The target is the Fe(2+)-requiring acireductone dioxygenase from Cyanophyceae.

Target sequence: MAILQLSNGKVCGNSSEIVRELALFNVQLQHYSLEAPQHWADLLAEDVLPDLEKRQILELCDRQLESLKQETSYLWSDLLVFHPGSSQLHSISTYNRYHTHKAPEALYILSGEAIFSFIELDGQQVQLLVQPGDYVQIAAGVEHWFSPTASLEFKAVRYFTTVDGWVPQYTELGELKKLR

Starting minibinder sequence: NKLKDELVKIFDDFIDKLDKFLKDNIDFLKKLDDGYVEKSLRNFINYVRELIEELKKAETEEEIKEKTINVLGMIRQGRLDARFAVIRWIRKQ

Folding the sequences together gives this model.
């Protein structure tokens, strides 16, 4: 499912190993296959989702992730959608620089792929490739960046603990060194 | 703003060479990972060109820095994607 590449070149493909390594960063990874009617696979393949379908997807995910919602006290959710030619692609620059958040953030991947980057204690970078069914929770204060893969096709549910959403606090690495 | 023009020229040259590579090898690339490699490279090239156009329109030093970082950030993404594609291929074997 997910793939973690460490700074020493080690590739972690075993889920228990990935979970153990990510815990060192205060990042949680779980996997929940989406159990949805067949027509949802067709909806998730669409570049543009009407508002009714977005709401239905969010409600299904809320039911499947009920226990995680109770543990994390999320207030609301929305659907993050990237596709080639989308005006939403301009928001990639908001997330693809090293930053922190004052609140935890969580992401449940529905379609496509994305990469998170984290900083080891020694300052070296590690990358996590996430795939459909992966649920990622990043604690407040964890330095990271995020981007969809170069395919530019990605759908995920975002979960928020504040009404303002994910407000990035760019770090020194986000200003100077994010492009290594 | 002479620096901006130099950066645009470098980025355009890079992406044009990559586009030529895609076009010269399109049949081969379409066979990789059920066409995902060709599709991803094409999407990457198109989006980087959009970011270069944004850089061309930048007027202030701060805008130029910001738009340059956006181009370089997406180039980094393409490098990481290629690395994960190789890893994923190895895992399937």
């Amino acid at each position: 499912m997910a793939i973690l590449q460490l700074s020493n070149g080690k590739v972690c493909g075993n889920s228990s190993e990935i979970v153990r390594e990510l815990a060192l960063f205060n990042v949680q990874l779980q996997h929940y296959s989406l159990e949805a009617p067949q027509h949802w696979a067709d909806l998730l393949a669409e570049d543009v989702l009407p508002d009714l379908e977005k709401r239905q997807i969010l409600e299904l995910c809320d039911r499947q992730l009920e226990s995680l919602k109770q543990e994390t006290s999320y207030l609301w959710s929305d659907l993050l959608v990237f596709h080639p030619g989308s005006s939403q692609l301009h928001s990639i620059s908001t997330y693809n620089r090293y930053h922190t958040h004052k609140a935890p953030e969580a992401l449940y991947i529905l379609s496509g792929e994305a990469i998170f980057s984290f900083i080891e204690l020694d300052g070296q970078q590690v990358q996590l490739l996430v795939q459909p069914g992966d649920y990622v929770q990043i604690a407040a204060g964890v330095e990271h960046w995020f981007s969809p893969t170069a395919s530019l096709e990605f759908k995920a549910v975002r979960y928020f603990t504040t009404v303002d959403g994910w407000v990035p606090q760019y770090t020194e690495l986000g200003e100077l060194k994010k492009l290594r | 703003n002479k620096l901006k023009d130099e950066l645009v020229k470098i980025f355009d040259d890079f992406i044009d060479k990559l586009d030529k590579f895609l076009k010269d090898n399109i049949d081969f690339l379409k066979k990789l990972d059920d066409g995902y490699v060709e599709k991803s490279l094409r999407n990457f090239i198109n989006y980087v060109r959009e970011l270069i156009e944004e850089l061309k329109k930048a007027e202030t030093e701060e805008e130029i820095k910001e738009k340059t970082i956006n181009v370089l950030g997406m180039i980094r993404q393409g490098r990481l994607d290629a690395r994960f594609a190789v890893i994923r291929w190895i895992r399937k074997q």

Every structure and every effect on binding described here comes from a computer model's prediction of the interface, and none has been measured.

The first candidate carries p.Arg79Glu, in the binder's third helix, and the model finds it less likely to bind than the starting design, our baseline. Arg79 only grazes the target's Arg180, yet with glutamate there the binder has no reliable placement. So faint a contact does not explain the loss.

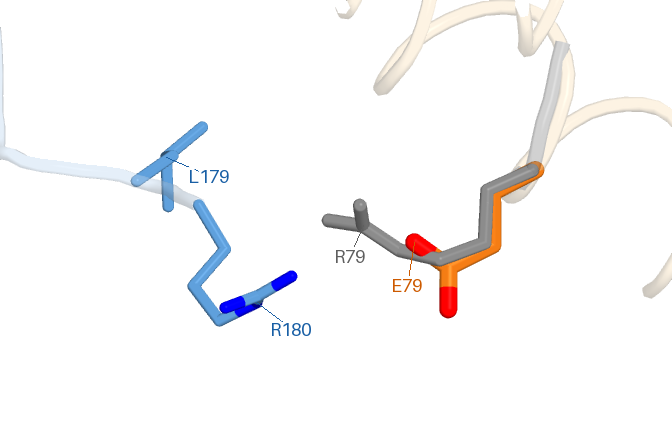
The binder mutation p.Arg79Glu, with the old side chain in gray, the new one in orange, and target residues Leu179 and Arg180 in blue. Dashes in these pictures mark polar contacts in a single prediction; the discussion ignores those that don't recur across predictions.

Further along that helix, p.Phe84Leu makes predicted binding far less likely. The phenylalanine ring lies against Ile3, Ile115, Gln127 and Leu129, a mostly hydrophobic patch on the target's strands. Leucine is also greasy, but it is smaller and probably covers too little of the patch. The model cannot settle on a complex.

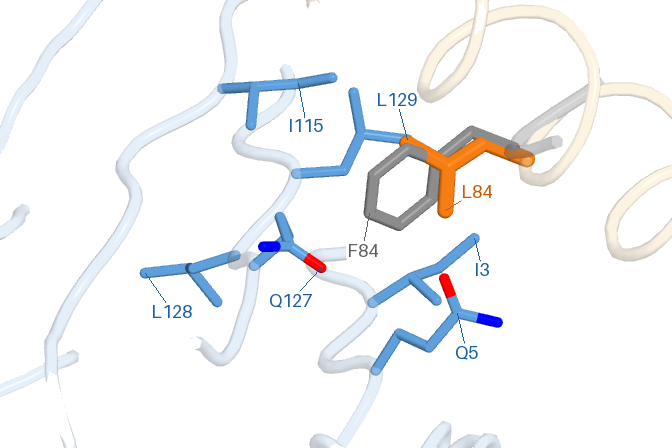
A close-up of p.Phe84Leu with target residues including Ile3, Ile115, Gln127 and Leu129.

With p.Arg88Asn, the design is less likely to bind, by the model. The binder's Arg88 rests on the target's Ile3 and forms a salt bridge with its Glu113. Asparagine is short and neutral, so losing that charge pair is a plausible reason the docking becomes uncertain.

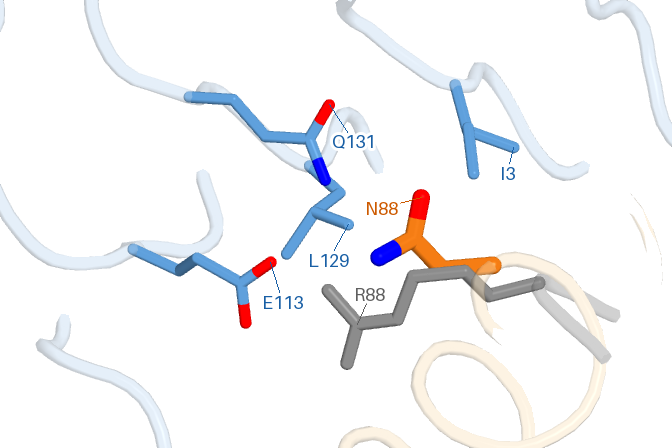
The site of p.Arg88Asn, with the target's Ile3, Glu113, Leu129 and Gln131.

The model rates p.Arg83Tyr, also in helix 3, far less likely to bind. Arg83 lies along the target's Gln5 and hydrogen-bonds to it. A rigid tyrosine ring may be unable to follow the path of the flexible arginine, though there is no dependable structure of the mutant complex to check.

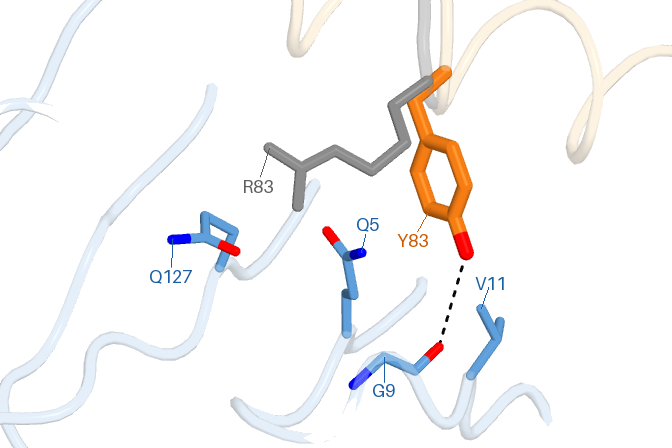
The mutation p.Arg83Tyr beside target residues Gln5, Gly9, Val11 and Gln127.

Over in the binder's second helix, p.Ser40Asp gives a candidate predicted to be far less likely to bind. The small serine sits against Ser151 in a target loop. Aspartate adds bulk and a charge that is costly to shield from water, which may be why no convincing complex emerges.

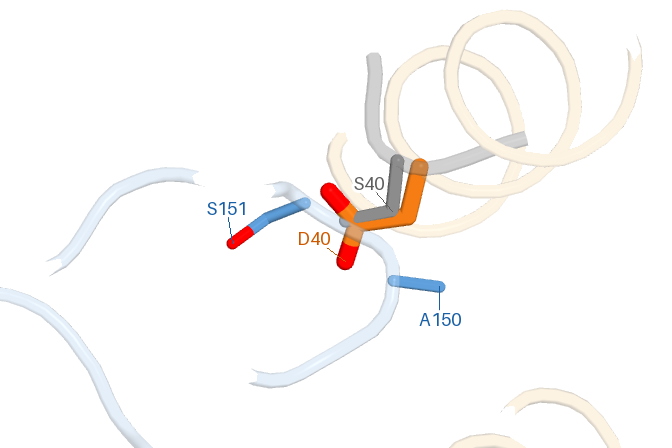
A view of p.Ser40Asp with the target's Ala150 and Ser151.

Back in helix 3, p.Arg88Thr leaves the design less likely to bind in the model's view. Threonine cannot replace arginine's salt bridge to the target's Glu113, and the binder's position is again unresolved. Two short, neutral replacements now point to a need for reach, positive charge or both.

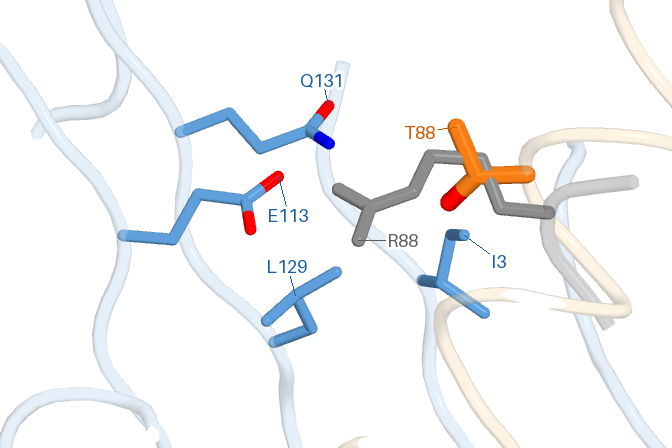
The mutation p.Arg88Thr among target residues Ile3, Glu113, Leu129 and Gln131.

The candidate with p.Ile87Phe is about as likely to bind as the baseline, by the model. Phenylalanine touches the same target residues as isoleucine, Ile3 and Val11, so the larger side chain seems to add little. Nearby, the target's Gln5 gains a contact with binder Phe84 but loses its hydrogen bond to binder Arg83, while binder Arg76 comes close to the like charge of target Lys178. The mutation is not kept.

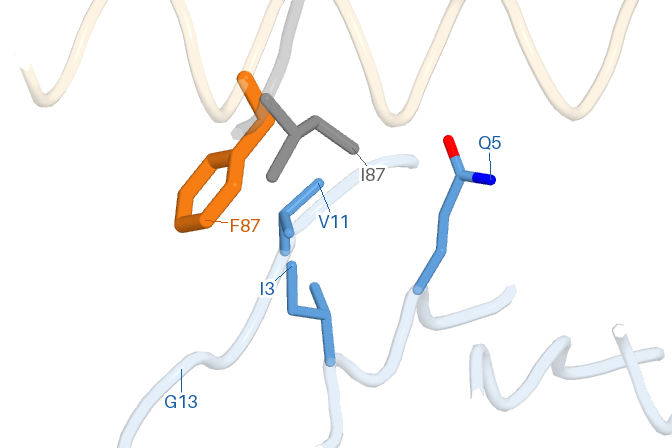
A close-up of p.Ile87Phe with the target's Ile3, Gln5, Val11 and Gly13.

Predicted binding becomes less likely with p.Met74Lys. This helix 3 methionine nestles against Ala150 and Leu152 in a target loop. Lysine has a similar length but brings a charge to those nonpolar neighbors, a likely mismatch, and the model no longer places the binder with confidence.

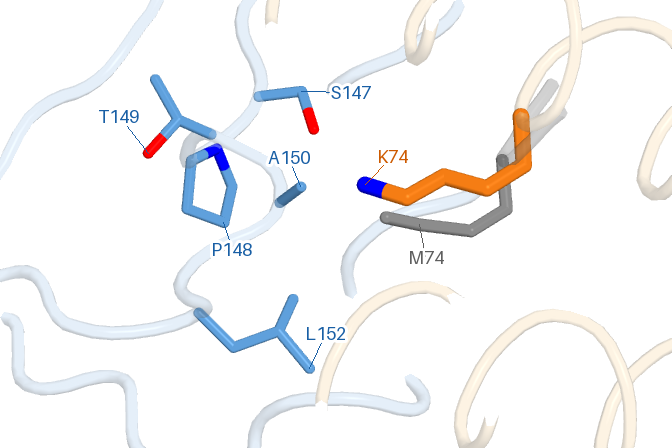
The site of p.Met74Lys, with target residues including Thr149, Ala150 and Leu152.

One helical turn earlier, p.Asn70Thr is also less likely to bind, according to the model. The binder's Asn70 scarcely reaches the target's Ser93, and the threonine version yields no trustworthy arrangement. The contacts offer no clear explanation.

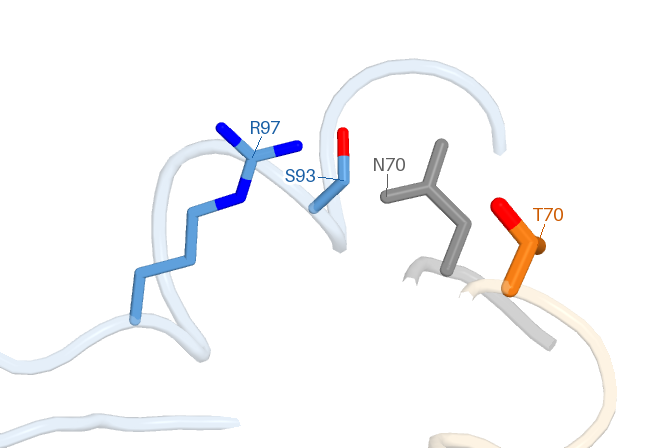
The mutation p.Asn70Thr with target residues Ser93 and Arg97.

For p.Gln77Arg, the prediction is a design far less likely to bind. From helix 3, Gln77 hydrogen-bonds to the target's Ser147 and the backbone of Pro148, and leans on Thr149. Arginine leaves the docking undetermined, perhaps because this spot cannot accommodate a longer, charged side chain. The starting design is still the baseline.

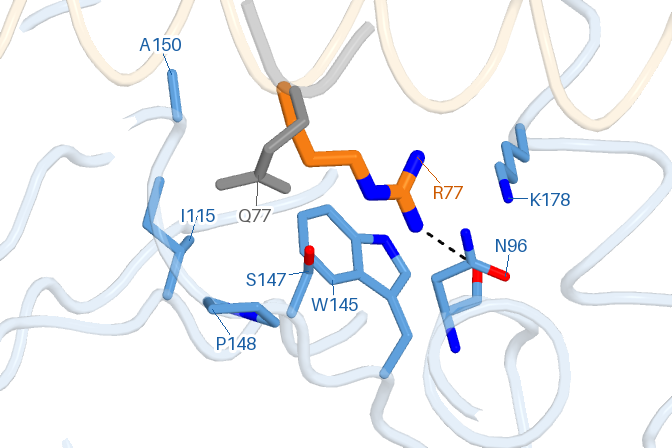
A view of p.Gln77Arg with target residues including Trp145, Ser147, Pro148 and Ala150.

With p.Arg88Lys, the design is more likely to bind, by the model, and becomes the baseline. Lysine keeps the salt bridge to the target's Glu113 and rests on Leu129 instead of Ile3. Elsewhere, binder Tyr36 gains a hydrogen bond to target Ser151, and binder Lys65 and Ile69 meet target Lys177 and Leu176, respectively. Set beside asparagine and threonine, this suggests that position 88 needs a long, positive side chain, and that lysine's slimmer tip may fit better than arginine's.

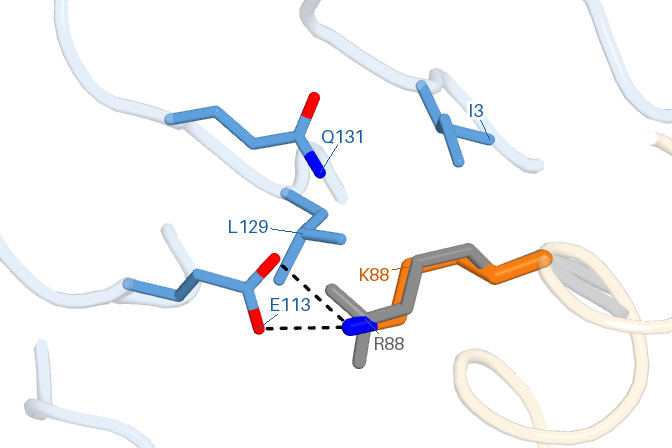
The site of p.Arg88Lys, with the target's Ile3, Glu113, Leu129 and Gln131.

On that background, p.Leu80Val makes predicted binding more likely and is carried forward. Leucine contacts the target's Gln127 and Trp145; valine keeps both and adds Ile115. Binder Lys88 also picks up target Ile3, while binder Lys65 lets go of target Lys177. A smaller side chain can evidently touch more neighbors, possibly because it lets the helix sit more snugly against the strands.

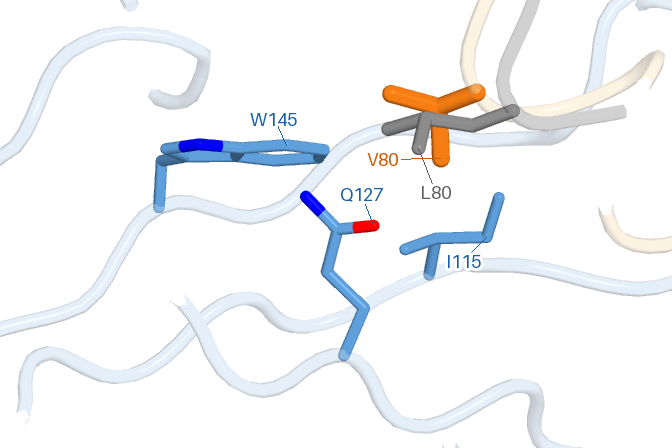
A close-up of p.Leu80Val with target residues Ile115, Gln127 and Trp145.

Near the binder's C terminus, p.Arg91Pro is less likely to bind than this baseline, the model indicates, so arginine stays. Arg91 now lies against the target's Ile3, whereas proline makes no lasting contact, although binder Phe84 gains one with target Gln5. Proline also lacks the backbone hydrogen that helps hold a helix together, so it may fray the end of helix 3.

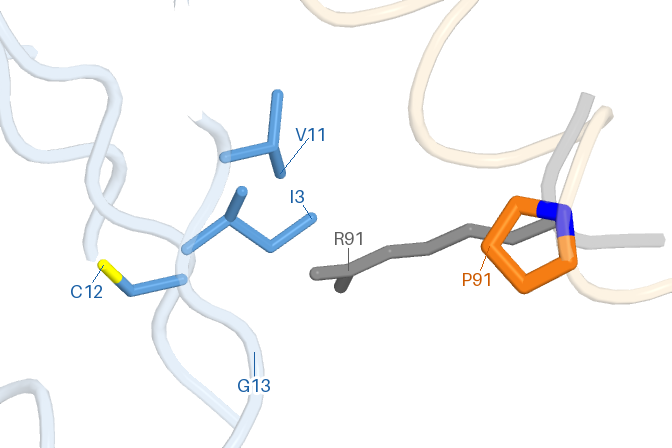
The mutation p.Arg91Pro beside the target's Ile3, Val11, Cys12 and Gly13.

The model rates p.Gln77Met far more likely to bind, and it joins Lys88 and Val80 in the baseline. Before the change, Gln77 touches the target's Trp145 and Ser147 and hydrogen-bonds to Ser147 and the Pro148 backbone. Methionine gives up those bonds and settles among the target's Ile115, Trp145, Ser147, Thr149 and Ala150. The site appears to reward flexible, nonpolar packing over polar bonding, which also fits the poor showing of arginine.

The surrounding interface shifts too. Binder Ser40 meets target Ala150, binder Ile69 meets target Arg97, and the backbone of binder Gly73 hydrogen-bonds to target Asn96. Meanwhile, binder Tyr36 loses its hydrogen bond to target Thr149, and binder Asp81 its packing against target Ala150.

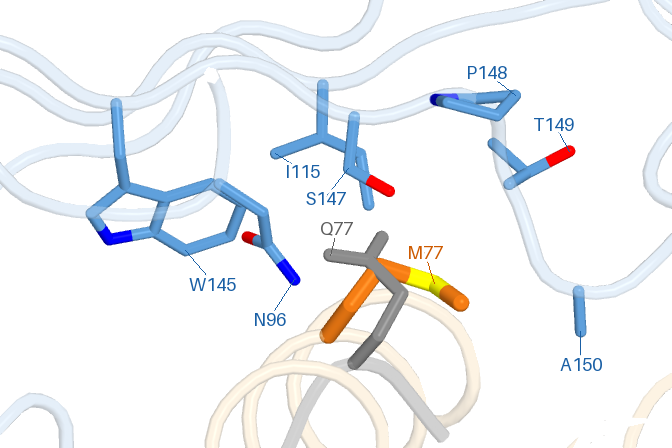
A view of p.Gln77Met with target residues including Ile115, Trp145, Ser147, Thr149 and Ala150.

Tried on the updated baseline, p.Phe84Leu is again far less likely to bind, by the model. This time there is a structure to compare. Phenylalanine spans the target's Ile3, Gln5, Ile115, Gln127, Leu128 and Leu129, while leucine reaches only Ile115. Binder Tyr36 also loses its hydrogen bond to target Glu113. The shrunken footprint supports the idea that leucine is too small for this patch.

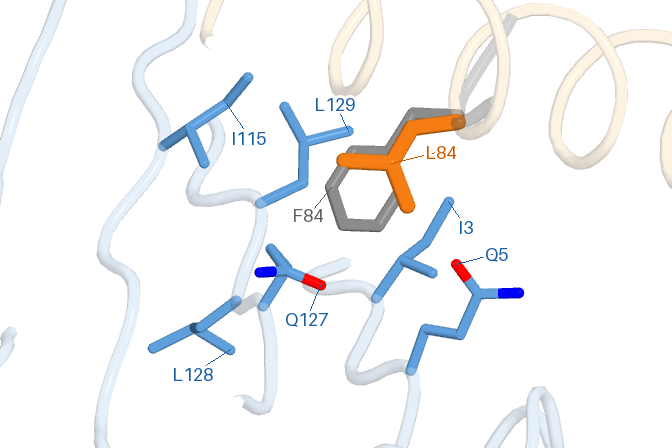
The site of p.Phe84Leu, with the target's Ile3, Gln5, Ile115, Gln127, Leu128 and Leu129.

A larger ring at the same position, p.Phe84Trp, also makes predicted binding far less likely. Tryptophan keeps most of phenylalanine's target partners, trades Leu128 for Leu4 and hydrogen-bonds to Gln127. Binder Ile69, Asp81 and Arg91 even gain contacts. However, the hydrogen bonds from binder Tyr36 to target Glu113 and from binder Gly73 to target Asn96 disappear, and binder Val80 parts from target Gln127. The bulkier ring may nudge the whole binder out of its preferred seat. Phe84 stays.

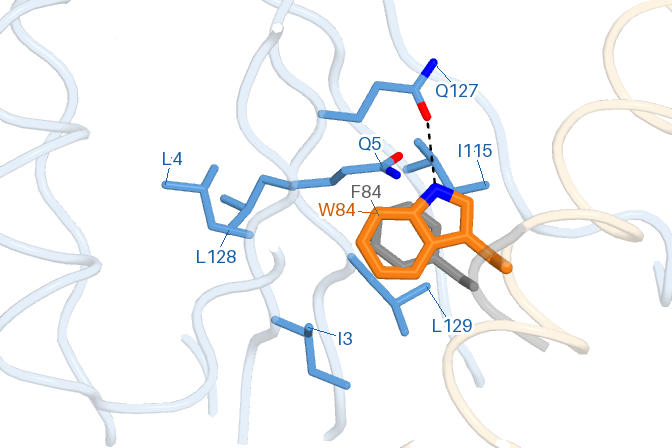
A close-up of p.Phe84Trp with target residues including Ile3, Leu4, Ile115, Gln127 and Leu129.

With p.Asp81Thr, the modelled likelihood of binding is essentially unchanged. Both side chains touch the target's Thr149 and hydrogen-bond to the backbone of Ala150, and threonine swaps packing against Ile115 for Ala150. Elsewhere, binder Ile69, Gly73 and Met77 lose their links to target Arg97, Asn96 and Ile115, respectively. The preserved hydrogen bond may matter more here than the negative charge. The baseline keeps aspartate.

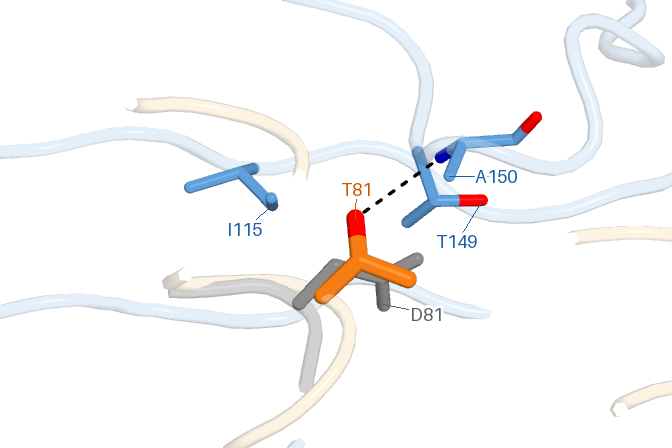
The mutation p.Asp81Thr with the target's Ile115, Thr149 and Ala150.

The best design in the series combines p.Gln77Met, p.Leu80Val and p.Arg88Lys. By the model, it is far more likely to bind than the starting design, and its interface is predicted with confidence.

Final sequence: NKLKDELVKIFDDFIDKLDKFLKDNIDFLKKLDDGYVEKSLRNFINYVRELIEELKKAETEEEIKEKTINVLGMIRMGRVDARFAVIKWIRKQ

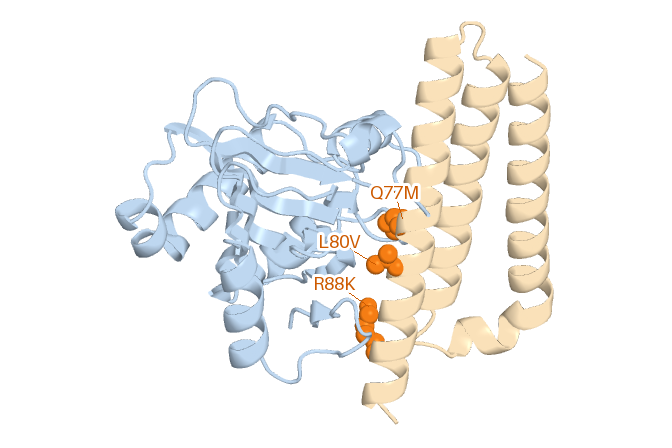
The whole final complex, with the target in pale blue, the binder in pale orange, and the side chains that differ from the start as orange spheres.

Against this target, the predictions favor a helix that lays well-sized hydrophobic side chains across the strands. On the binder, that means methionine at 77 and a compact valine at 80, both against the target's Ile115 and Trp145, and phenylalanine at 84 over the patch around the target's Ile3 and Leu129. Around this core, they favor a positive charge at binder position 88, preferably lysine, to pair with target Glu113, along with arginine at 83 for target Gln5 and a small serine at 40 against the target's Ala150 and Ser151. Binder position 81 accepts aspartate or threonine, each bonding to the target backbone, and 87 accepts isoleucine or phenylalanine. The binder's Tyr36, Lys39, Asn43, Tyr47 and Arg76 also make polar contacts, though no candidate tests them.

The predictions argue most strongly against leucine or tryptophan at binder position 84, arginine at 77, aspartate at 40 and tyrosine at 83. They also disfavor short neutral residues at 88, lysine at 74 and proline at 91, as well as glutamate at 79 and threonine at 70, where even residues that hardly meet the target are not free to change.